A binder at this site has to cover an oily patch that lies among charges. The target, a RelE/ParE family toxin of a type II toxin-antitoxin system from Hyphomicrobiaceae, presents a mostly helical face where leucine, valine and tryptophan side chains sit near acidic and basic ones. The binder is a 116-residue nanobody (VHH). All structures and binding outcomes here come from computation, and none has been measured.

Target: MMRRDFALHPVARQDLVDAWLLVYRNDGEERADKLTARIEAFIRSLPEFPFIGRVHDQRRPGLRTCGVPGLDTATIVFRVAEERVTVLRIGYLGRNVASHIPEEAEAP

Starting design: QVQLVESGGGLVRTGGSLRLSCAASGSTFGIANIKWYRQAPGLQREWIATIFILGTVLYASSVEGRFTGSRENEETVYLYLNNLEPEDTAVYYCEVFDSDEDETYWGQGTQVTVSS

The predicted pose of the binder on its target:
Amino acid sequence: MMRRDFALHPVARQDLVDAWLLVYRNDGEERADKLTARIEAFIRSLPEFPFIGRVHDQRRPGLRTCGVPGLDTATIVFRVAEERVTVLRIGYLGRNVASHIPEEAEAP
Amino acid sequence: QVQLVESGGGLVRTGGSLRLSCAASGSTFGIANIKWYRQAPGLQREWIATIFILGTVLYASSVEGRFTGSRENEETVYLYLNNLEPEDTAVYYCEVFDSDEDETYWGQGTQVTVSS
């Protein structure tokens, strides 16, 4: 059984930067770094636990959402495919990322 | 305990390019954001870029479009300096924040000198 690869969509990359900037402005650099490190550590583990969370939209096969353990202010939207898990959006502090979920995954 | 070593600095003419490296030893490098700073003589240290754990890079406006950061692997990041100008002359540092220990580590820096 082959392990799935991991990819981070450009939109999700920007979501992460936006979350970092928000916390940086409000709470400083160390807090921002802690936030994004926790999010990044969790999402890079998703290929090991690809079916965590719940199905987001049955019309888009493989599309799932989950929270980040220990961080109830963050939501991850990701797609599970045969060979790859792709993070498509990262929501922080209730931002509604579900209204736009991109189709393409960025290749490593 | 993390040790950071910058390298790749040197003397270059205006318009030239350099590649800086930051190599780390210790267990946290692959799980932490790596930041690049620079400090010109008599000035405050200036943040230049943050390289996130999974490779996303955020740039200061002063260098965006000219500098490119990348993560080579869990132990090494690069900063490509393009279209260098005399105002880019500085000691360039990498920095890591170990969130488990609440500790910040700095390298000793690498000198970049841009001649006109």

Residues are numbered sequentially along each chain, with no antibody scheme. Each candidate is made from, and compared with, the best design so far, called the working design.

## S99A

The binder's Ser99, in CDR3, rests against the target's Lys34. In terms of predicted binding, S99A makes the binder inferior to the working design, and the change is dropped. Ala99 still touches Lys34, so the contacts offer no explanation. A polar side chain may simply suit these charged surroundings better.

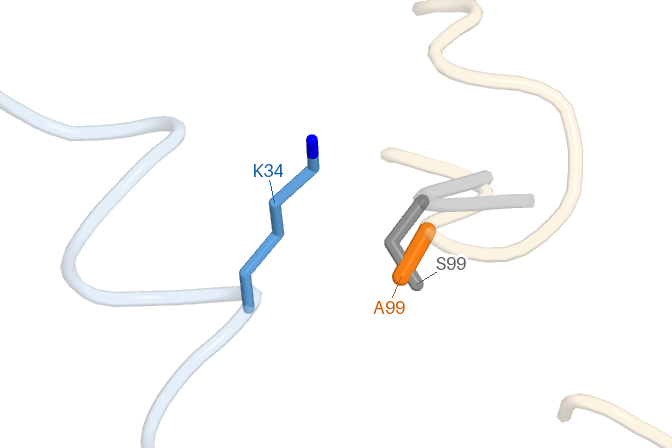
S99A beside the target's Lys34, with the old side chain in gray, the new one in orange and target residues in blue. Throughout, dashed lines are the polar contacts of just the one model drawn; the description keeps to bonds found in a majority of the models.

## D102G

Also in CDR3, the binder's Asp102 forms a salt bridge with the target's Lys34. The computed verdict on D102G is beneficial, and it enters the working design. Gly102 has no steady contact with the target, so the gain is not a new interaction. An exposed salt bridge is often worth little, and glycine may let the loop settle more comfortably.

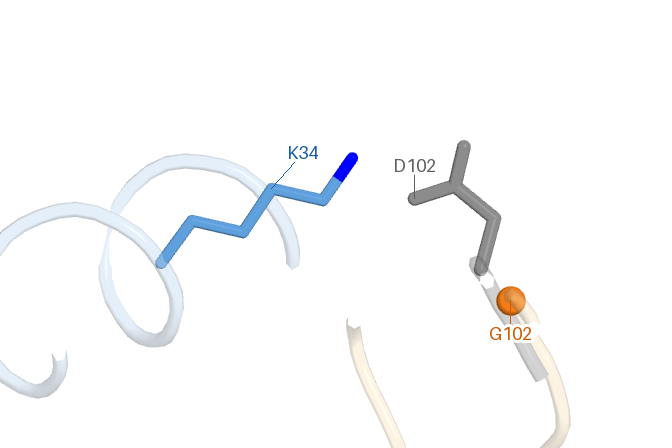
D102G, shown with the target's Lys34.

## T56A and F97S

The binder's Thr56, in CDR2, lies against the target's Arg13 and hydrogen-bonds to it, while Phe97 in CDR3 leans on the target's Glu30. Swap in T56A and F97S and the nanobody ends up a stronger predicted binder, so both are carried forward.

Ala56 still touches Arg13 without the hydrogen bond, Ser97 makes no steady contact, and the binder's Asn33 loses its hydrogen bond to the target's Thr36. Removing an oily ring from beside a carboxylate could help, but neither change can be credited alone.

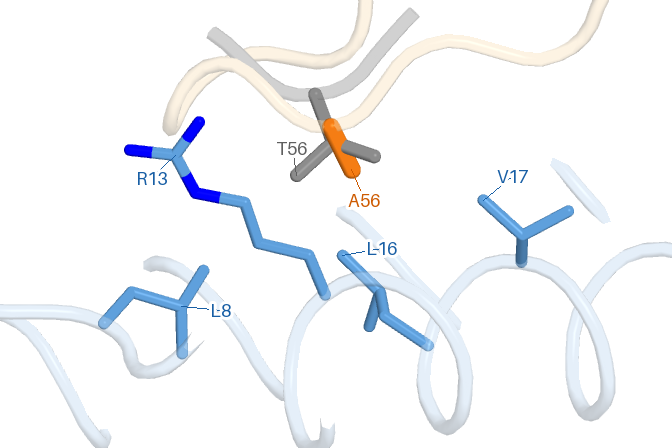
T56A among the target's Leu8, Arg13, Leu16 and Val17.

## F52E

The binder's Phe52, in CDR2, sits on the target's Leu16, Val17, Trp20 and Thr36. F52E is predicted to leave the binder far inferior to the working design. The model finds no convincing way to dock it. The likely cause is the loss of a ring that fits this largely nonpolar surface, compounded by the cost of burying a charge.

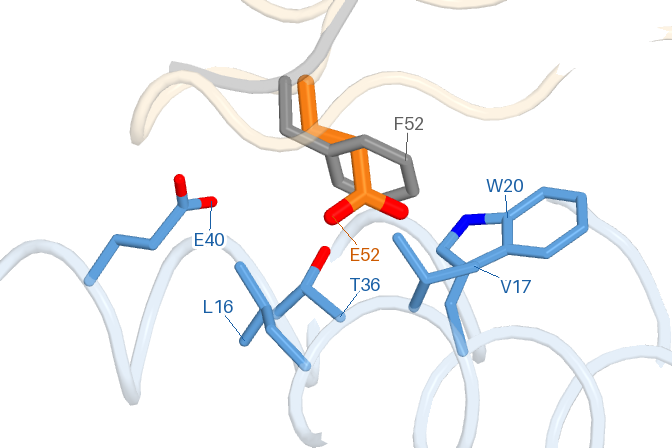
F52E laid onto the earlier design's pose, with the target's Leu16, Val17, Trp20, Thr36 and Glu40.

## V57T

The binder's Val57, in CDR2, only grazes the target's Val17. The modelled effect of V57T is inconsequential, and the working design keeps valine. Thr57 grazes Val17 in the same way, although a salt bridge between the binder's Glu74 and the target's Arg44 disappears. Threonine is about the size of valine, and so marginal a contact probably tolerates the hydroxyl.

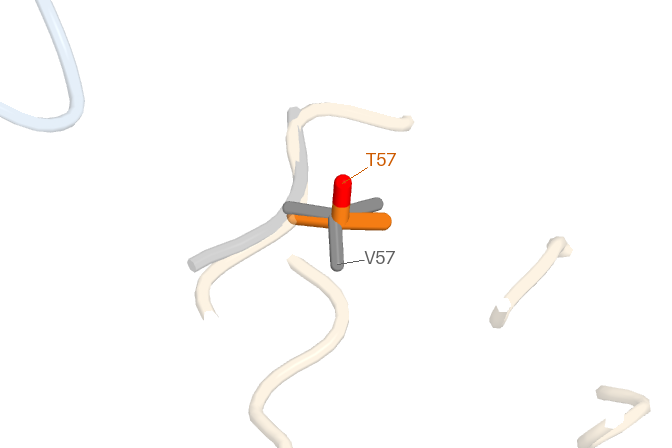
V57T, with no target residue close enough to be drawn.

## G55R

The binder's Gly55, in CDR2, just brushes the target's Arg13. With G55R the nanobody ends up a weaker predicted binder, so glycine stays. Arg55 finds no steady partner, though the binder's Asn33 now also rests against the target's Asp33. The turn may need glycine's backbone freedom, and a positive charge near Arg13 may be unwelcome.

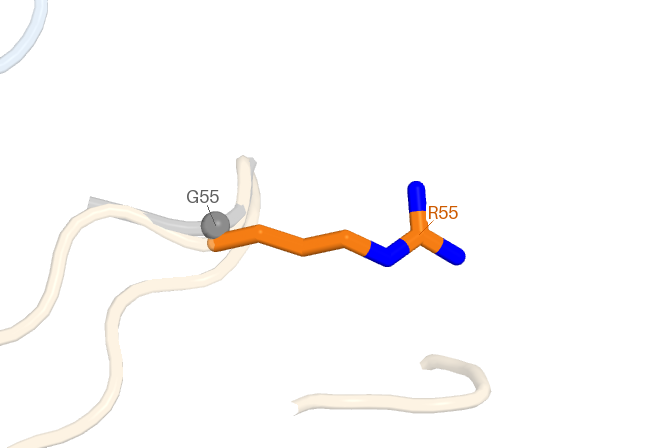
G55R, with no target residue near enough to appear.

## N33L and L58W

The binder's Asn33, in CDR1, hydrogen-bonds to the target's Asp33, and Leu58 in CDR2 lies across the target's Val17, Trp20 and Leu21. For predicted binding, N33L with L58W falls far below the working design. No reliable pose emerges. Leucine cannot supply the hydrogen bond and tryptophan may be too bulky, so either change could be responsible.

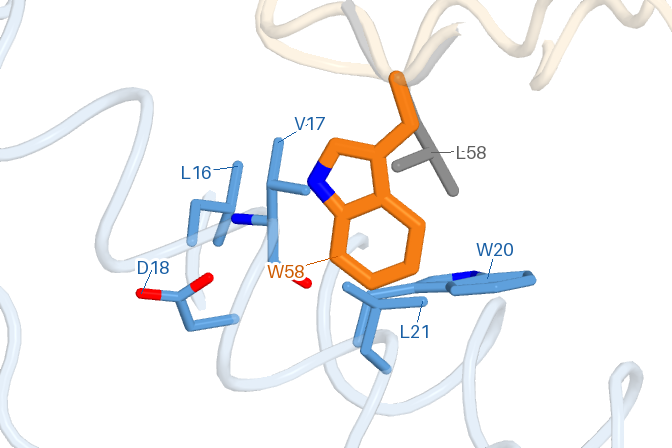
L58W laid onto the earlier design's pose, with the target's Leu16, Val17, Asp18, Trp20 and Leu21.

## L54R and L58F

The binder's Leu54, in CDR2, nestles among the target's Phe6, Leu8, Glu40, Ile43 and Arg44, with its backbone hydrogen-bonded to Glu40. Leu58 covers the target's Val17, Trp20 and Leu21. The computed verdict on L54R with L58F is strongly detrimental, and the binder cannot be placed with confidence. Arginine would bring charge into a mostly oily pocket beside Arg44, and phenylalanine may crowd Trp20, but the two effects cannot be separated.

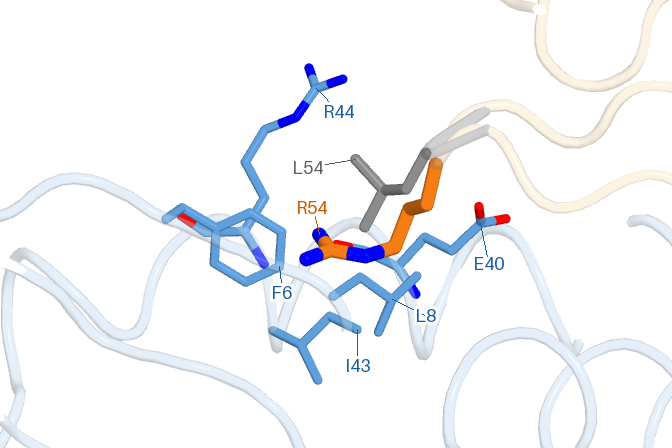
L54R laid onto the earlier design's pose, with the target's Phe6, Leu8, Glu40, Ile43 and Arg44.

## L54M

Here the binder's Leu54 changes alone, in its pocket by the target's Phe6, Leu8 and Ile43. Swap in L54M and the nanobody is expected to be a far weaker binder, without a dependable pose. Methionine is nonpolar too, but longer, unbranched and more flexible, which suggests that the pocket selects for leucine's shape.

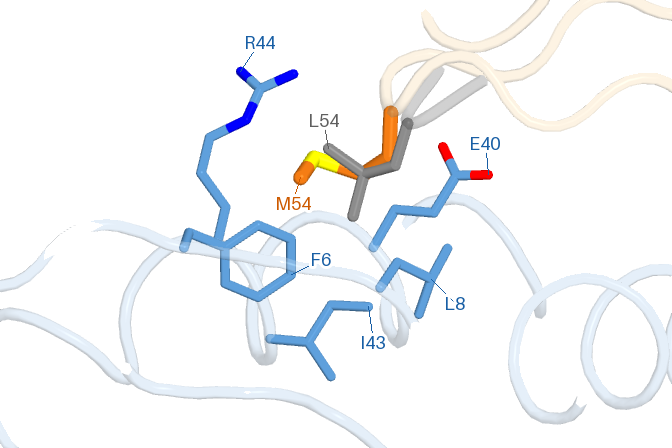
L54M among the target's Phe6, Leu8, Glu40, Ile43 and Arg44.

## S99E

The binder's Ser99 still rests on the target's Lys34. In terms of predicted binding, S99E is on par with the working design and is not adopted. Glu99 keeps the Lys34 contact but comes close to the like charges of the target's Glu30 and Asp33. Attraction and repulsion may roughly cancel.

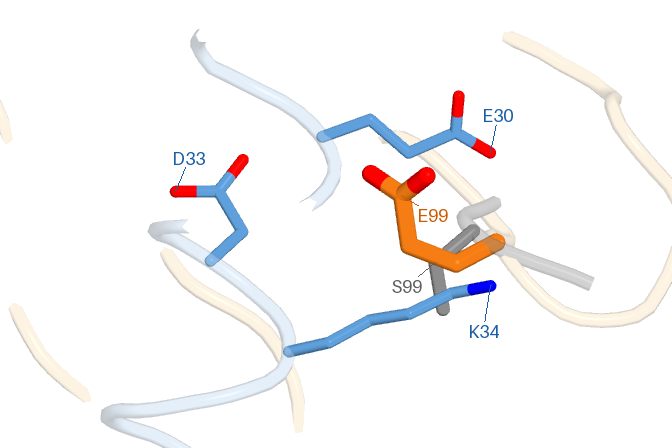
S99E with the target's Glu30, Asp33 and Lys34.

## S99D

S99D puts a shorter acid in place of the binder's Ser99, beside the target's Lys34. The computed verdict is neutral, and serine remains. Asp99 has no steady target contact, so touching Lys34 seems dispensable. Polarity may matter more, since both acids are tolerated where alanine, tried in the starting design, is not.

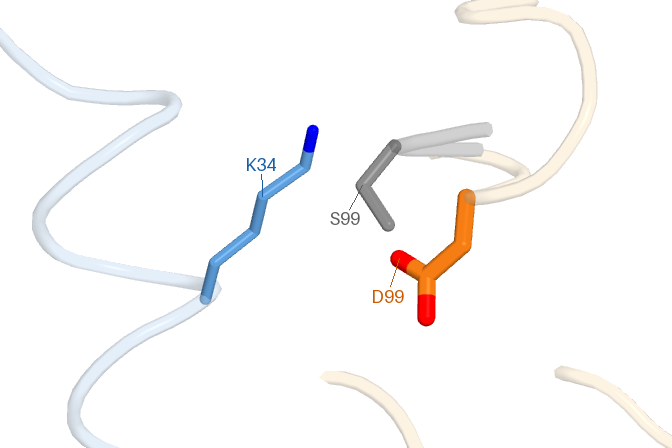
S99D beside the target's Lys34.

## F52Y

F52Y adds a hydroxyl to the binder ring that covers the target's Leu16, Val17, Trp20 and Thr36. With it the nanobody ends up a much weaker predicted binder, and its position on the target becomes uncertain. The fit around Phe52 is probably too close for an extra polar group, which would have to shed water to enter.

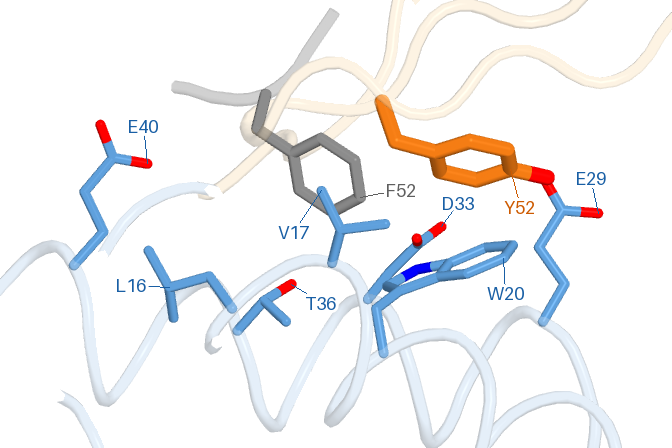
F52Y with the target's Leu16, Val17, Trp20, Glu29, Asp33, Thr36 and Glu40.

## N33S and F52L

The binder's Asn33 hydrogen-bonds to the target's Asp33, next to where Phe52 meets the Leu16 and Trp20 patch. N33S with F52L makes the binder far inferior to the working design in predicted binding. No trustworthy pose is found. Serine may fall short of Asp33, and leucine lacks the ring's broad face. Phe52's sensitivity makes F52L a suspect, though it is not isolated.

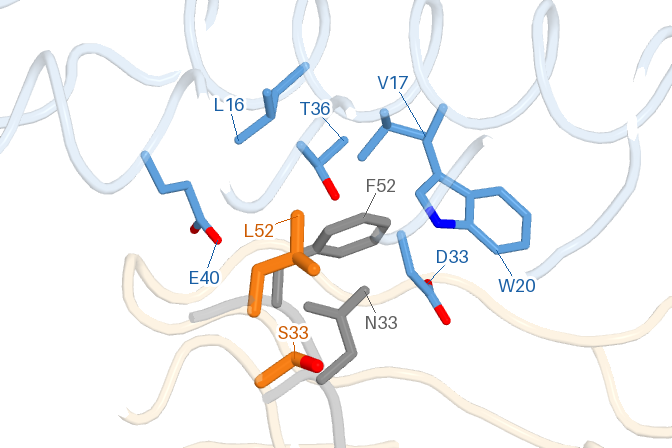
F52L and N33S with the target's Leu16, Val17, Trp20, Asp33, Thr36 and Glu40.

## K35L and V57I

The binder's Lys35, in CDR1, lies against the target's Glu29 and forms salt bridges with both Glu29 and Asp33, whereas Val57 hardly reaches the target's Val17. The modelled effect of K35L with V57I is severely detrimental, leaving no credible pose. Stripping two acids of their positive partner seems the likelier cause, since position 57 tolerates threonine, but isoleucine may contribute.

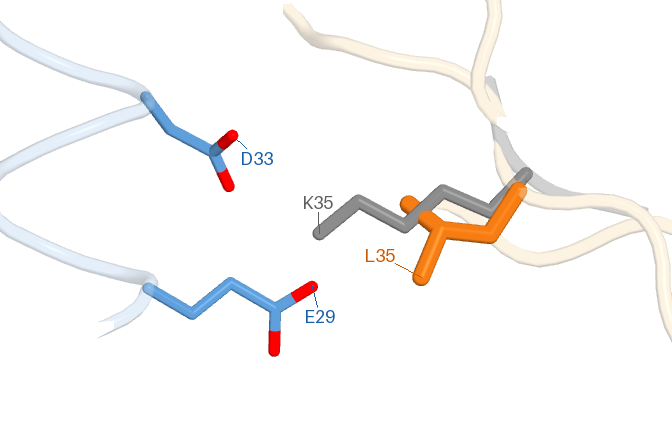
K35L laid onto the earlier design's pose, with the target's Glu29 and Asp33.

## F52V and A56G

The binder's Phe52 covers the target's Leu16, Val17, Trp20 and Thr36, and Ala56 touches the target's Arg13. Swap in F52V and A56G and the predicted result is a far weaker binder that the model cannot dock reliably. Valine would probably leave a gap where the ring sits, and glycine removes a contact and may loosen the loop. Their shares are unknown.

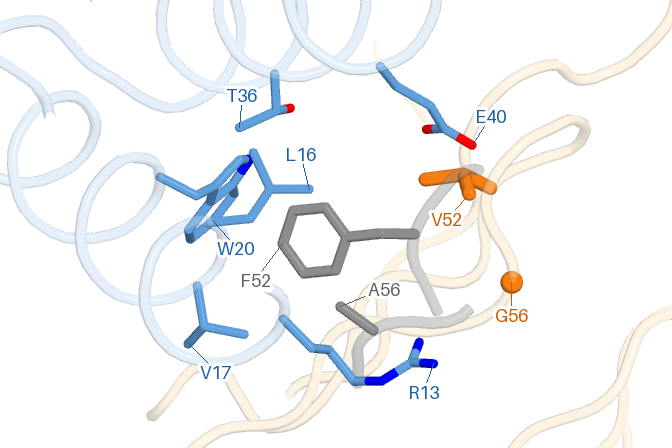
F52V and A56G with the target's Arg13, Leu16, Val17, Trp20, Thr36 and Glu40.

## I53K

The binder's Ile53, in CDR2, rests on the target's Ala37 and Glu40, and its backbone hydrogen-bonds to Glu40. In terms of predicted binding, I53K makes the binder superior to the working design, and it is kept.

Lys53 retains the backbone bond but gives up the packing, and the salt bridge from the binder's Glu74 to the target's Arg44 is lost. A positive charge may suit the neighborhood of Glu40, but no new salt bridge appears, so the contacts leave the gain unexplained.

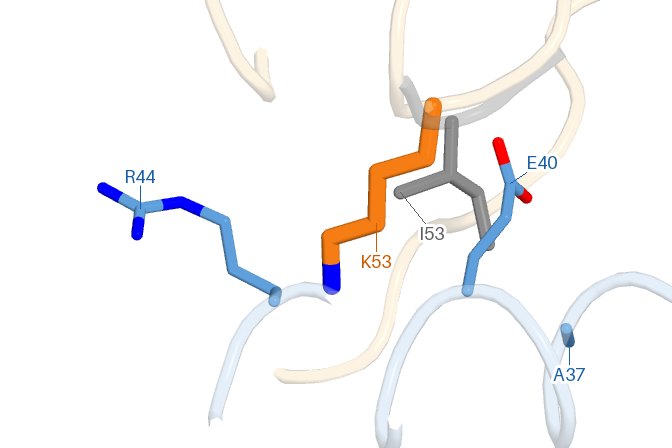
I53K with the target's Ala37, Glu40 and Arg44.

## The resulting design

The best design overall carries I53K, T56A, F97S and D102G. It is predicted to bind far better than the starting design, with a confidently modelled interface.

Final design: QVQLVESGGGLVRTGGSLRLSCAASGSTFGIANIKWYRQAPGLQREWIATIFKLGAVLYASSVEGRFTGSRENEETVYLYLNNLEPEDTAVYYCEVSDSDEGETYWGQGTQVTVSS

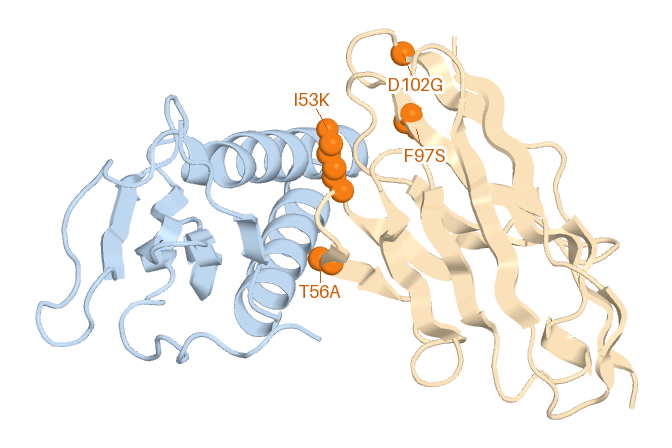
The whole final complex, with the target in pale blue, the binder in pale orange and side chains that differ from the start as orange spheres.

## What this target wants

The predictions favor a closely fitted, nonpolar CDR2 core: the binder's Phe52 on the target's Leu16, Trp20 and Thr36, and Leu54 against Phe6 and Ile43, with the backbone at 53 and 54 bonded to Glu40. Even tyrosine at 52 or methionine at 54 is heavily penalized. They also favor keeping the binder's Leu58 on the target's Val17, Trp20 and Leu21, and its Asn33 and Lys35 facing the acidic Glu29 and Asp33 patch, although these three were changed only alongside other residues.

Around that core, the predictions favor lysine at 53, glycine at 55 and 102, alanine at 56 together with serine at 97, and a polar residue at 99. They argue against reshaping the core or putting charge into it, and against preserving a peripheral salt bridge or hydrogen bond merely because it is there.